Researcher: A proline sits in a loop between two cysteines of our target, an archaeal YgiT-type zinc finger domain-containing protein.

The target sequence: MKIGTCPICGGKTKEDVVEIKETLNGELYIIKGVQAEVCLQCGERMYSEDELRKIESVRKNILRRMIKPIEVRQVNVVGI

The starting nanobody, numbered sequentially: QVQLQESGGGLVQAGGSLRLSCAASGSTFGIITMGWYRQAPGKEREFVAAILWDGKTNYADSVKGRFTISRDNAKNTVYLQMNSLKPEDTAVYYCAVYTQGYVRVYYWGQGTQVTVSS

Predicted complex (target, then binder):
């Protein structure tokens, strides 16, 4: 269901596929392939109810260690 | 989860007025924006009006000056006062709310029919 107009700033939106970065149990995860509507003016990301359920299912499987990563990346950690 | 119930639709002659209401129930603590969209036969759903938690409003150009949106935060209810109605305002009007939470989500009502006769 298209939104079209940002609920925060009133700007125009577009449908897009985004990534969610999350730290769960002290580990960084990237949840790929997430459908969102994105405001072209302020960058607000808006999700449908159905997409929320998919995201929550993935989070649950991560926390239960019931999901195999599709890719593993090394992350550079630097100090100031 | 949020449930939305629209009311106030109906048949009205051109130049008349209607007031739409939409009550939100369920997990309402996180509601940021309440608003209205409409869909005429054979057309895509379009934005009509929205009101933020702080009272800021946005209107589609086609309804500015004729429609007024308001909300009652105590009742979790949004209203759309529609004046000077035209046949081109004929559509199903959908209530929508935008919620804060783990991620930001829209919820939609079932819609209420507004028909404006000449």
């Amino acid at each position: 269901m298209k939104i079209g107009t940002c609920p925060i700033c009133g700007g125009k939106t577009k449908e897009d596929v985004v990534e969610i970065k999350e730290t769960l149990n002290g580990e960084l995860y990237i949840i790929k392939g997430v459908q969102a509507e994105v405001c072209l003016q302020c960058g607000e990301r808006m999700y449908s109810e159905d997409e929320l359920r998919k995201i929550e299912s993935v989070r649950k499987n991560i926390l239960r260690r019931m999901i195999k990563p599709i890719e593993v990346r090394q992350v550079n950690v630097v100090g100031i | 989860q949020v449930q939305l119930q629209e009311s106030g639709g109906g048949l009205v002659q051109a130049g008349g007025s209607l007031r739409l209401s939409c009550a939100a129930s369920g997990s309402t603590f996180g509601i940021i924006t309440m608003g209205w969209y409409r869909q005429a036969p054979g057309k895509e759903r379009e934005f009509v009006a929205a009101i933020l938690w702080d009272g800021k409003t946005n209107y589609a150009d086609s309804v500015k000056g004729r429609f007024t949106i308001s909300r009652d935060n105590a009742k979790n209810t949004v209203y759309l006062q529609m004046n000077s109605l035209k046949p081109e305002d004929t559509a199903v009007y959908y209530c929508a709310v935008y919620t804060q939470g783990y991620v930001r989500v829209y919820y939609w009502g079932q819609g209420t029919q507004v028909t404006v006769s000449s």

Modeller: That is the target's Pro7, which the binder's CDR1 and CDR3 loops both touch. Every structure and binding change here is computed, not measured. Each round edits the binder and is compared with the reference, the best design so far.

Researcher: CDR3's Val105 rests against the target's Tyr47, Glu49 and Leu52. Gain, loss or no change from tryptophan in place of Val105?

Modeller: A predicted loss, with no reliable placement of the binder. The indole may be too bulky there.

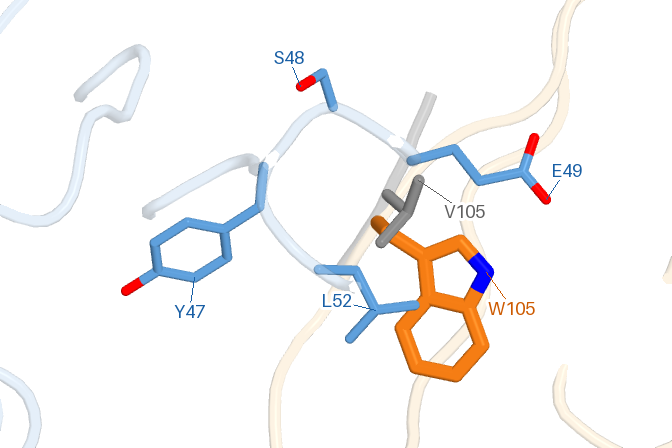
Tryptophan in place of Val105 near the target's Tyr47, Glu49 and Leu52, with the old side chain gray, the new orange and target residues blue. These views use one predicted model apiece and draw its polar contacts as dashes; the text counts only contacts that most of the models share.

Researcher: In CDR3, Tyr102 hydrogen-bonds to the target's Glu22 and Arg59 and touches Ile55, while Tyr107 touches Glu49. Is binding better or worse with leucine in place of Tyr102 and asparagine in place of Tyr107?

Modeller: Much worse, in the prediction, and the binding position is uncertain. Both rings go, so neither edit can be singled out.

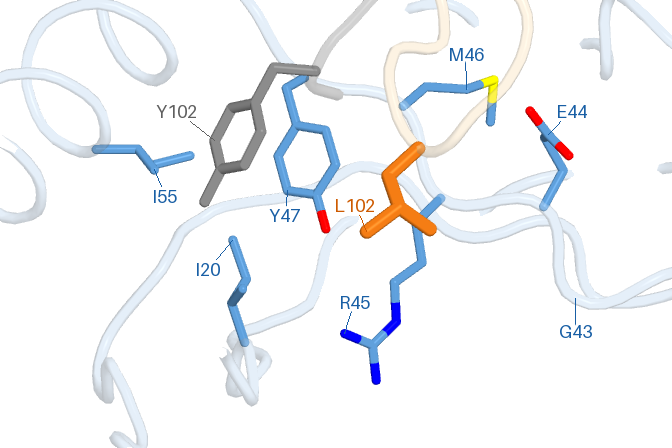
Leucine in place of Tyr102, overlaid on the reference pose, near the target's Ile20, Tyr47 and Ile55.

Researcher: CDR2's Leu52 touches the target's Ile8, and Asn58 grazes its Gly10. Could isoleucine in place of Leu52, with aspartate in place of Asn58, weaken the interaction?

Modeller: Yes, the predicted weakening is large, with no dependable pose. Altered branching or the new charge could be responsible.

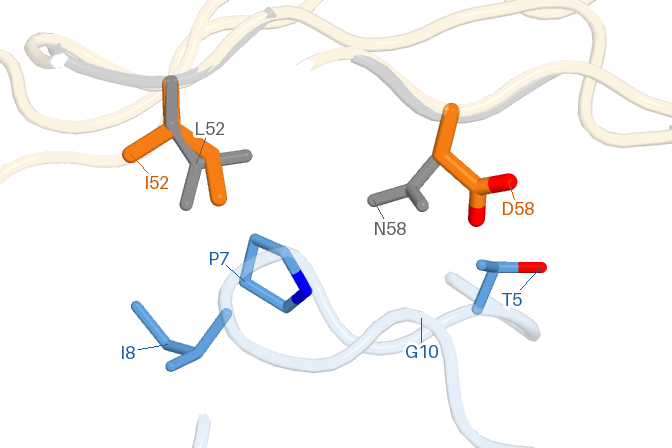
Isoleucine in place of Leu52 and aspartate in place of Asn58, overlaid on the reference pose, near the target's Pro7, Ile8 and Gly10.

Researcher: CDR3's Tyr98 lies against the target's Pro7, Ile8 and Met46, hydrogen-bonding to its Glu44 and Arg45 backbone. What is the net effect of glutamine in place of Tyr98, with phenylalanine in place of Leu52, beside the target's Ile8?

Modeller: A large net loss is predicted, and the pose is unresolved. A polar amide may suit that nonpolar patch poorly, though phenylalanine could also crowd it.

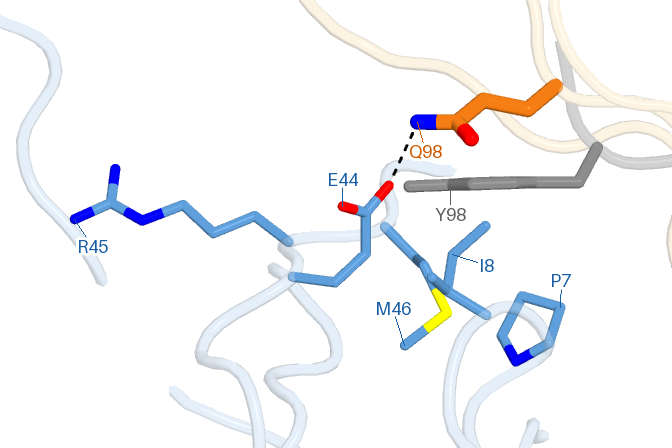
Glutamine in place of Tyr98 near the target's Pro7, Ile8, Glu44 and Met46.

Researcher: CDR1's Ile32 brushes the target's Ile8. CDR3's Arg104 forms a salt bridge with the target's Glu44 and a backbone hydrogen bond with Tyr47. Gain or loss from methionine in place of Ile32 and phenylalanine in place of Arg104?

Modeller: A computed loss, without a trustworthy pose. Phenylalanine cannot form the salt bridge, one possible cause.

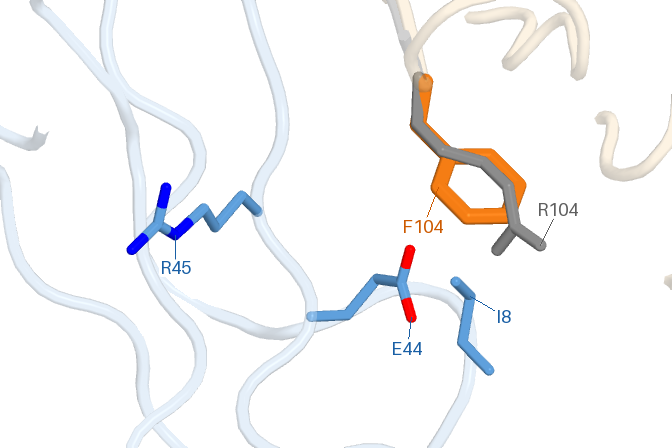
Phenylalanine in place of Arg104 near the target's Ile8, Glu44 and Arg45.

Researcher: Better or worse with asparagine in place of Arg104, that salt-bridge partner, and lysine in place of Tyr107, beside the target's Glu49?

Modeller: Predicted to be worse, with placement unclear. Both variants lacking Arg104 lose, suggesting its charge helps, but each carries another edit.

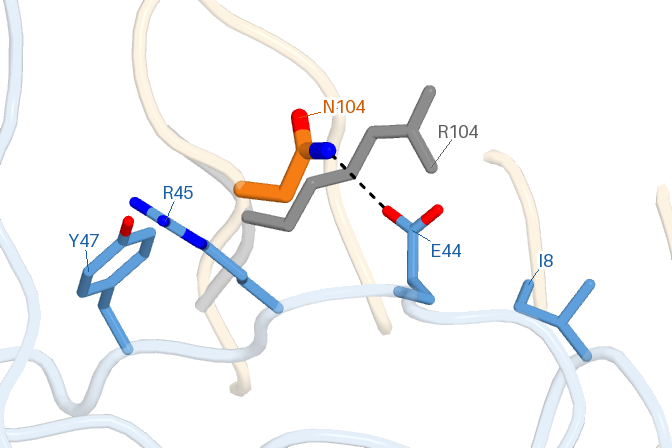
Asparagine in place of Arg104 near the target's Glu44, Arg45 and Tyr47.

Researcher: CDR3's Tyr106 touches the target's Ile3, Pro7 and Met46 and pairs backbones with Tyr47. Could phenylalanine in place of Tyr106 weaken binding, alongside proline in place of Tyr102, the partner of the target's Glu22 and Arg59?

Modeller: Yes, a steep drop is expected, and no clear pose emerges. Proline removes a ring and constrains the loop, so it seems likelier to blame than the missing hydroxyl at 106.

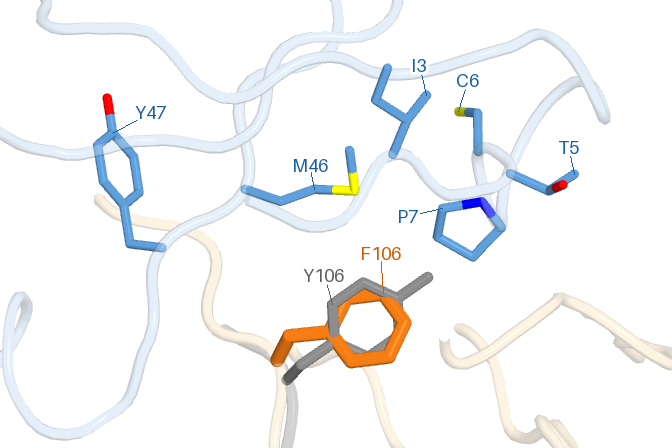
Phenylalanine in place of Tyr106 near the target's Ile3, Pro7, Met46 and Tyr47.

Researcher: CDR3's Val103 leans on the target's Tyr47. What is the net effect of proline in place of Val103?

Modeller: A large predicted loss, with the pose in doubt. Proline may distort the adjoining backbone that pairs with the target's strand.

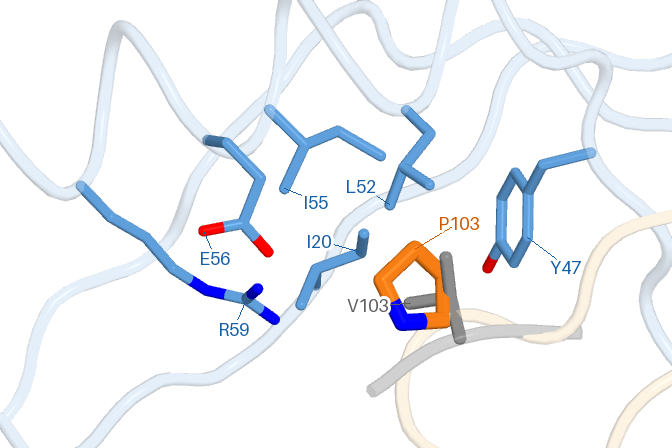
Proline in place of Val103 near the target's Tyr47, Leu52 and Ile55.

Researcher: Gain, loss or no change from histidine in place of Tyr98, which covers the target's Pro7, Ile8 and Met46 and bonds to its Glu44 and Arg45?

Modeller: Essentially no predicted change. Histidine keeps the target's Pro7 and Met46 but drops the other contacts, while the binder's Ala50 reaches Pro7. Those hydrogen bonds appear dispensable.

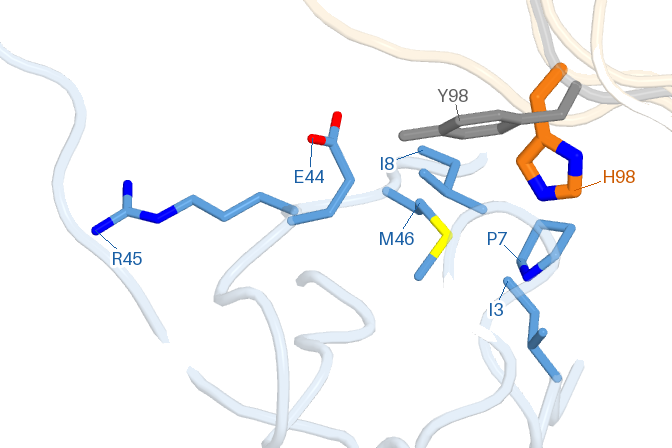
Histidine in place of Tyr98 near the target's Pro7, Ile8, Glu44 and Met46.

Researcher: Better or worse with leucine in place of Tyr98, on that same patch?

Modeller: Far better, as modelled. Leu98 nestles against the target's Ile8 and Met46, and the binder's Ala50 meets Pro7. A compact hydrocarbon probably suits this greasy surface better than a ring with polar atoms. This becomes the reference.

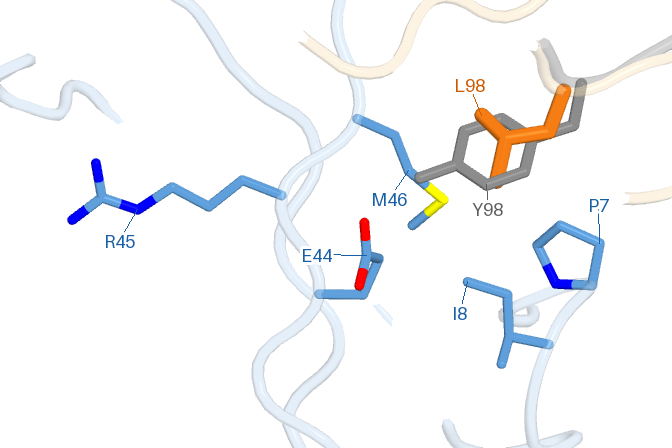
Leucine in place of Tyr98 near the target's Pro7, Ile8 and Met46.

Researcher: Leu52 still touches the target's Ile8, and Tyr102 bonds to Glu22 and lies along Ile55 and Arg59. Could threonine in place of Leu52 and valine in place of Tyr102 weaken the interaction?

Modeller: Yes, severely, by the prediction. The binder shifts, Thr52 meets the target's Glu44, and Val102 finds no lasting partner. Valine may be too short to reach the helix.

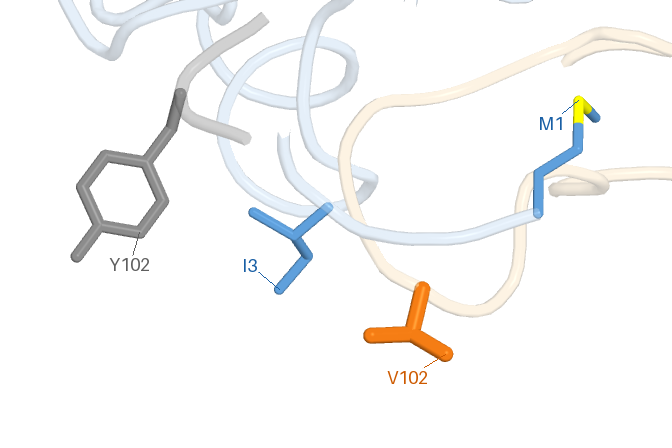
Valine in place of Tyr102, with the old binder overlaid on the new pose, near the target's Met1 and Ile3.

Researcher: What is the net effect of threonine in place of Leu52, by the target's Ile8, and phenylalanine in place of Tyr107, by its Glu49?

Modeller: A predicted net gain, and both edits join the reference. Thr52 only skims the target's Pro7 and Ile8, Phe107 keeps Glu49, and the binder's Asn58 settles against Gly10. The smaller threonine may let CDR2 approach, though neither edit is isolated. This also points to valine as the previous round's problem.

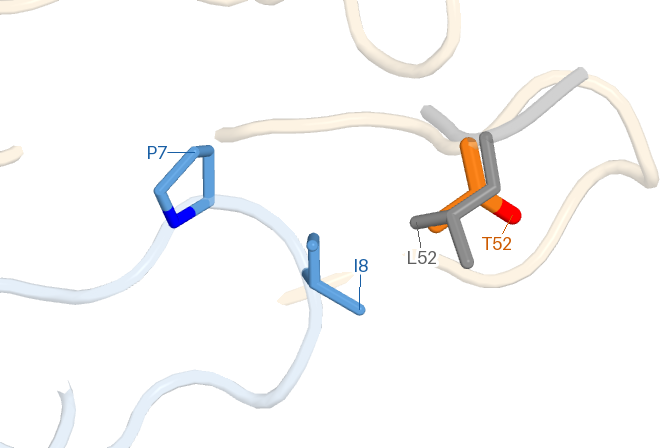
Threonine in place of Leu52 near the target's Pro7 and Ile8.

Researcher: Gain or loss from arginine in place of Tyr102, which contacts the target's Glu22, Ile55 and Arg59?

Modeller: A heavy predicted loss, with no settled pose. Arginine could pair with the target's Glu22, but it lacks the ring and may be repelled by Arg59.

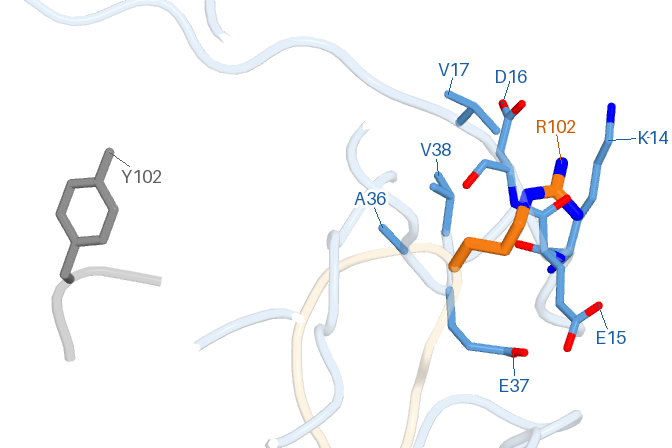
Arginine in place of Tyr102, overlaid on the reference pose, near the target's Glu15, Asp16 and Glu37.

Researcher: Leu98 now touches the target's Pro7, Ile8 and Met46. Better or worse with glutamine in place of Leu98?

Modeller: Much worse, the prediction says, and the binder cannot be placed reliably. The sizes are similar, so burying a polar amide is the probable cost.

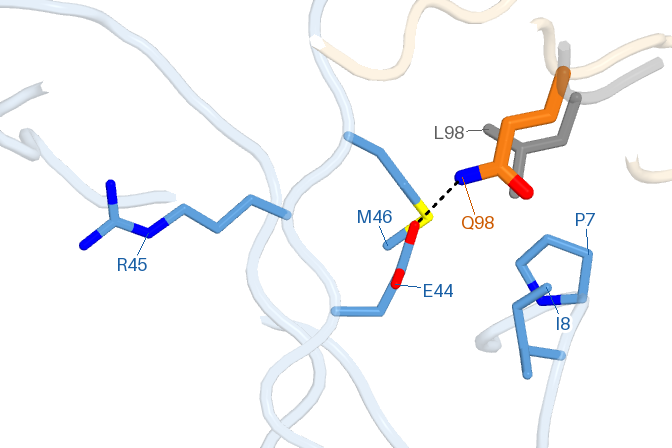
Glutamine in place of Leu98 near the target's Pro7, Ile8 and Met46.

Researcher: CDR1's Thr33 touches the target's Pro7 and Ile8, and Val105 touches the target's Leu52. Could leucine in place of Thr33 and glutamine in place of Val105 weaken binding?

Modeller: Yes, the expected loss is large, and the pose is uncertain. Either larger side chain might crowd its site.

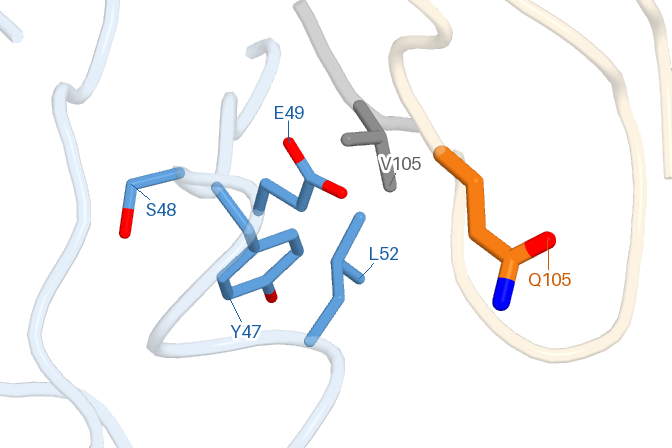
Glutamine in place of Val105 near the target's Tyr47, Glu49 and Leu52.

Researcher: What is the net effect of arginine in place of Tyr102, by the target's Glu22, Ile55 and Arg59, plus isoleucine in place of Val103, by its Tyr47?

Modeller: A large computed loss, without a dependable pose. Arginine alone does that too, so this says little about isoleucine.

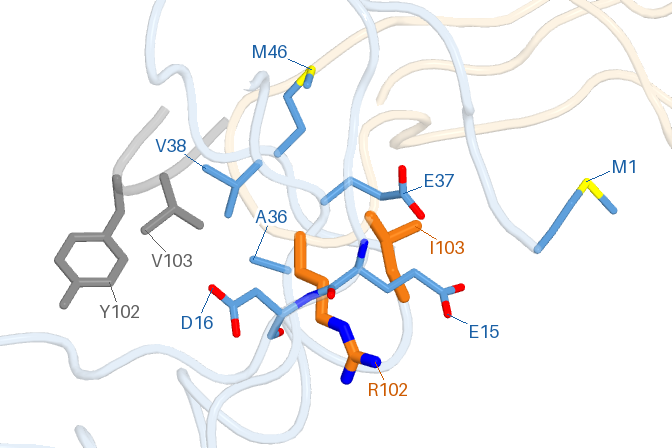
Arginine in place of Tyr102 and isoleucine in place of Val103, overlaid on the reference pose, near the target's Glu15, Asp16 and Glu37.

Researcher: Gain or loss from alanine in place of Thr33, on the target's Pro7 and Ile8, and phenylalanine in place of Tyr102, which bonds to Glu22 and touches Ile55 and Arg59?

Modeller: A predicted gain, and both carry forward. Ala33 keeps the target's Pro7, and Thr52 closes on Ile8. Phe102 keeps the target's Ile55 and Arg59 without the Glu22 bond, suggesting the ring matters more than the hydroxyl. A framework salt bridge to the target's Lys2 also disappears. Neither edit can take sole credit.

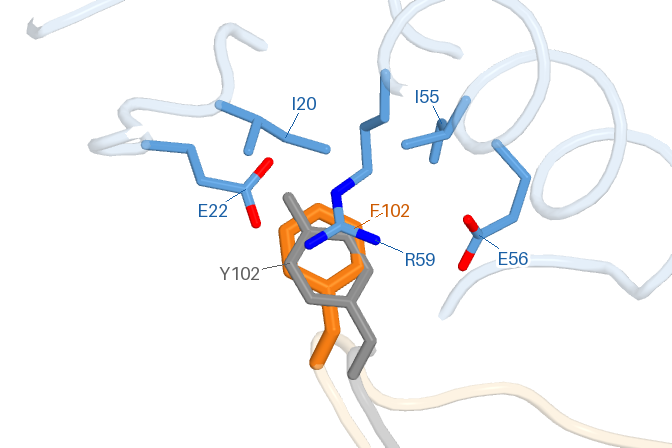
Phenylalanine in place of Tyr102 near the target's Glu22, Ile55 and Arg59.

Researcher: Which design is best overall?

Modeller: That one, with Ala33, Thr52, Leu98, Phe102 and Phe107. It has a confidently modelled interface and is predicted to bind far better than the start.

Its sequence: QVQLQESGGGLVQAGGSLRLSCAASGSTFGIIAMGWYRQAPGKEREFVAAITWDGKTNYADSVKGRFTISRDNAKNTVYLQMNSLKPEDTAVYYCAVLTQGFVRVYFWGQGTQVTVSS

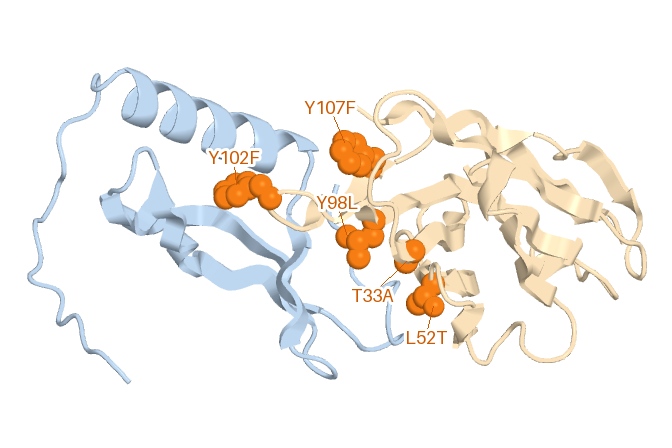
The final complex, target pale blue and binder pale orange, with changed side chains as orange spheres.

Researcher: What does this target want from a binder?

Modeller: The predictions most clearly favor a compact nonpolar side chain, leucine, at binder position 98, against the target's Pro7, Ile8 and Met46. They also favor an aromatic ring at 102, against its Ile55 and Arg59. Paired edits suggest small residues at 33 and 52, arginine at 104 for the target's Glu44, valine at 105 and a ring at 107. The backbones of the binder's Arg104 and Tyr106 pair with the target's Tyr47, while the framework covers its Met1, Ile3 and Thr5. The predictions argue against glutamine at 98, arginine or other nonaromatic residues at 102, proline at 103 and bulk at 105.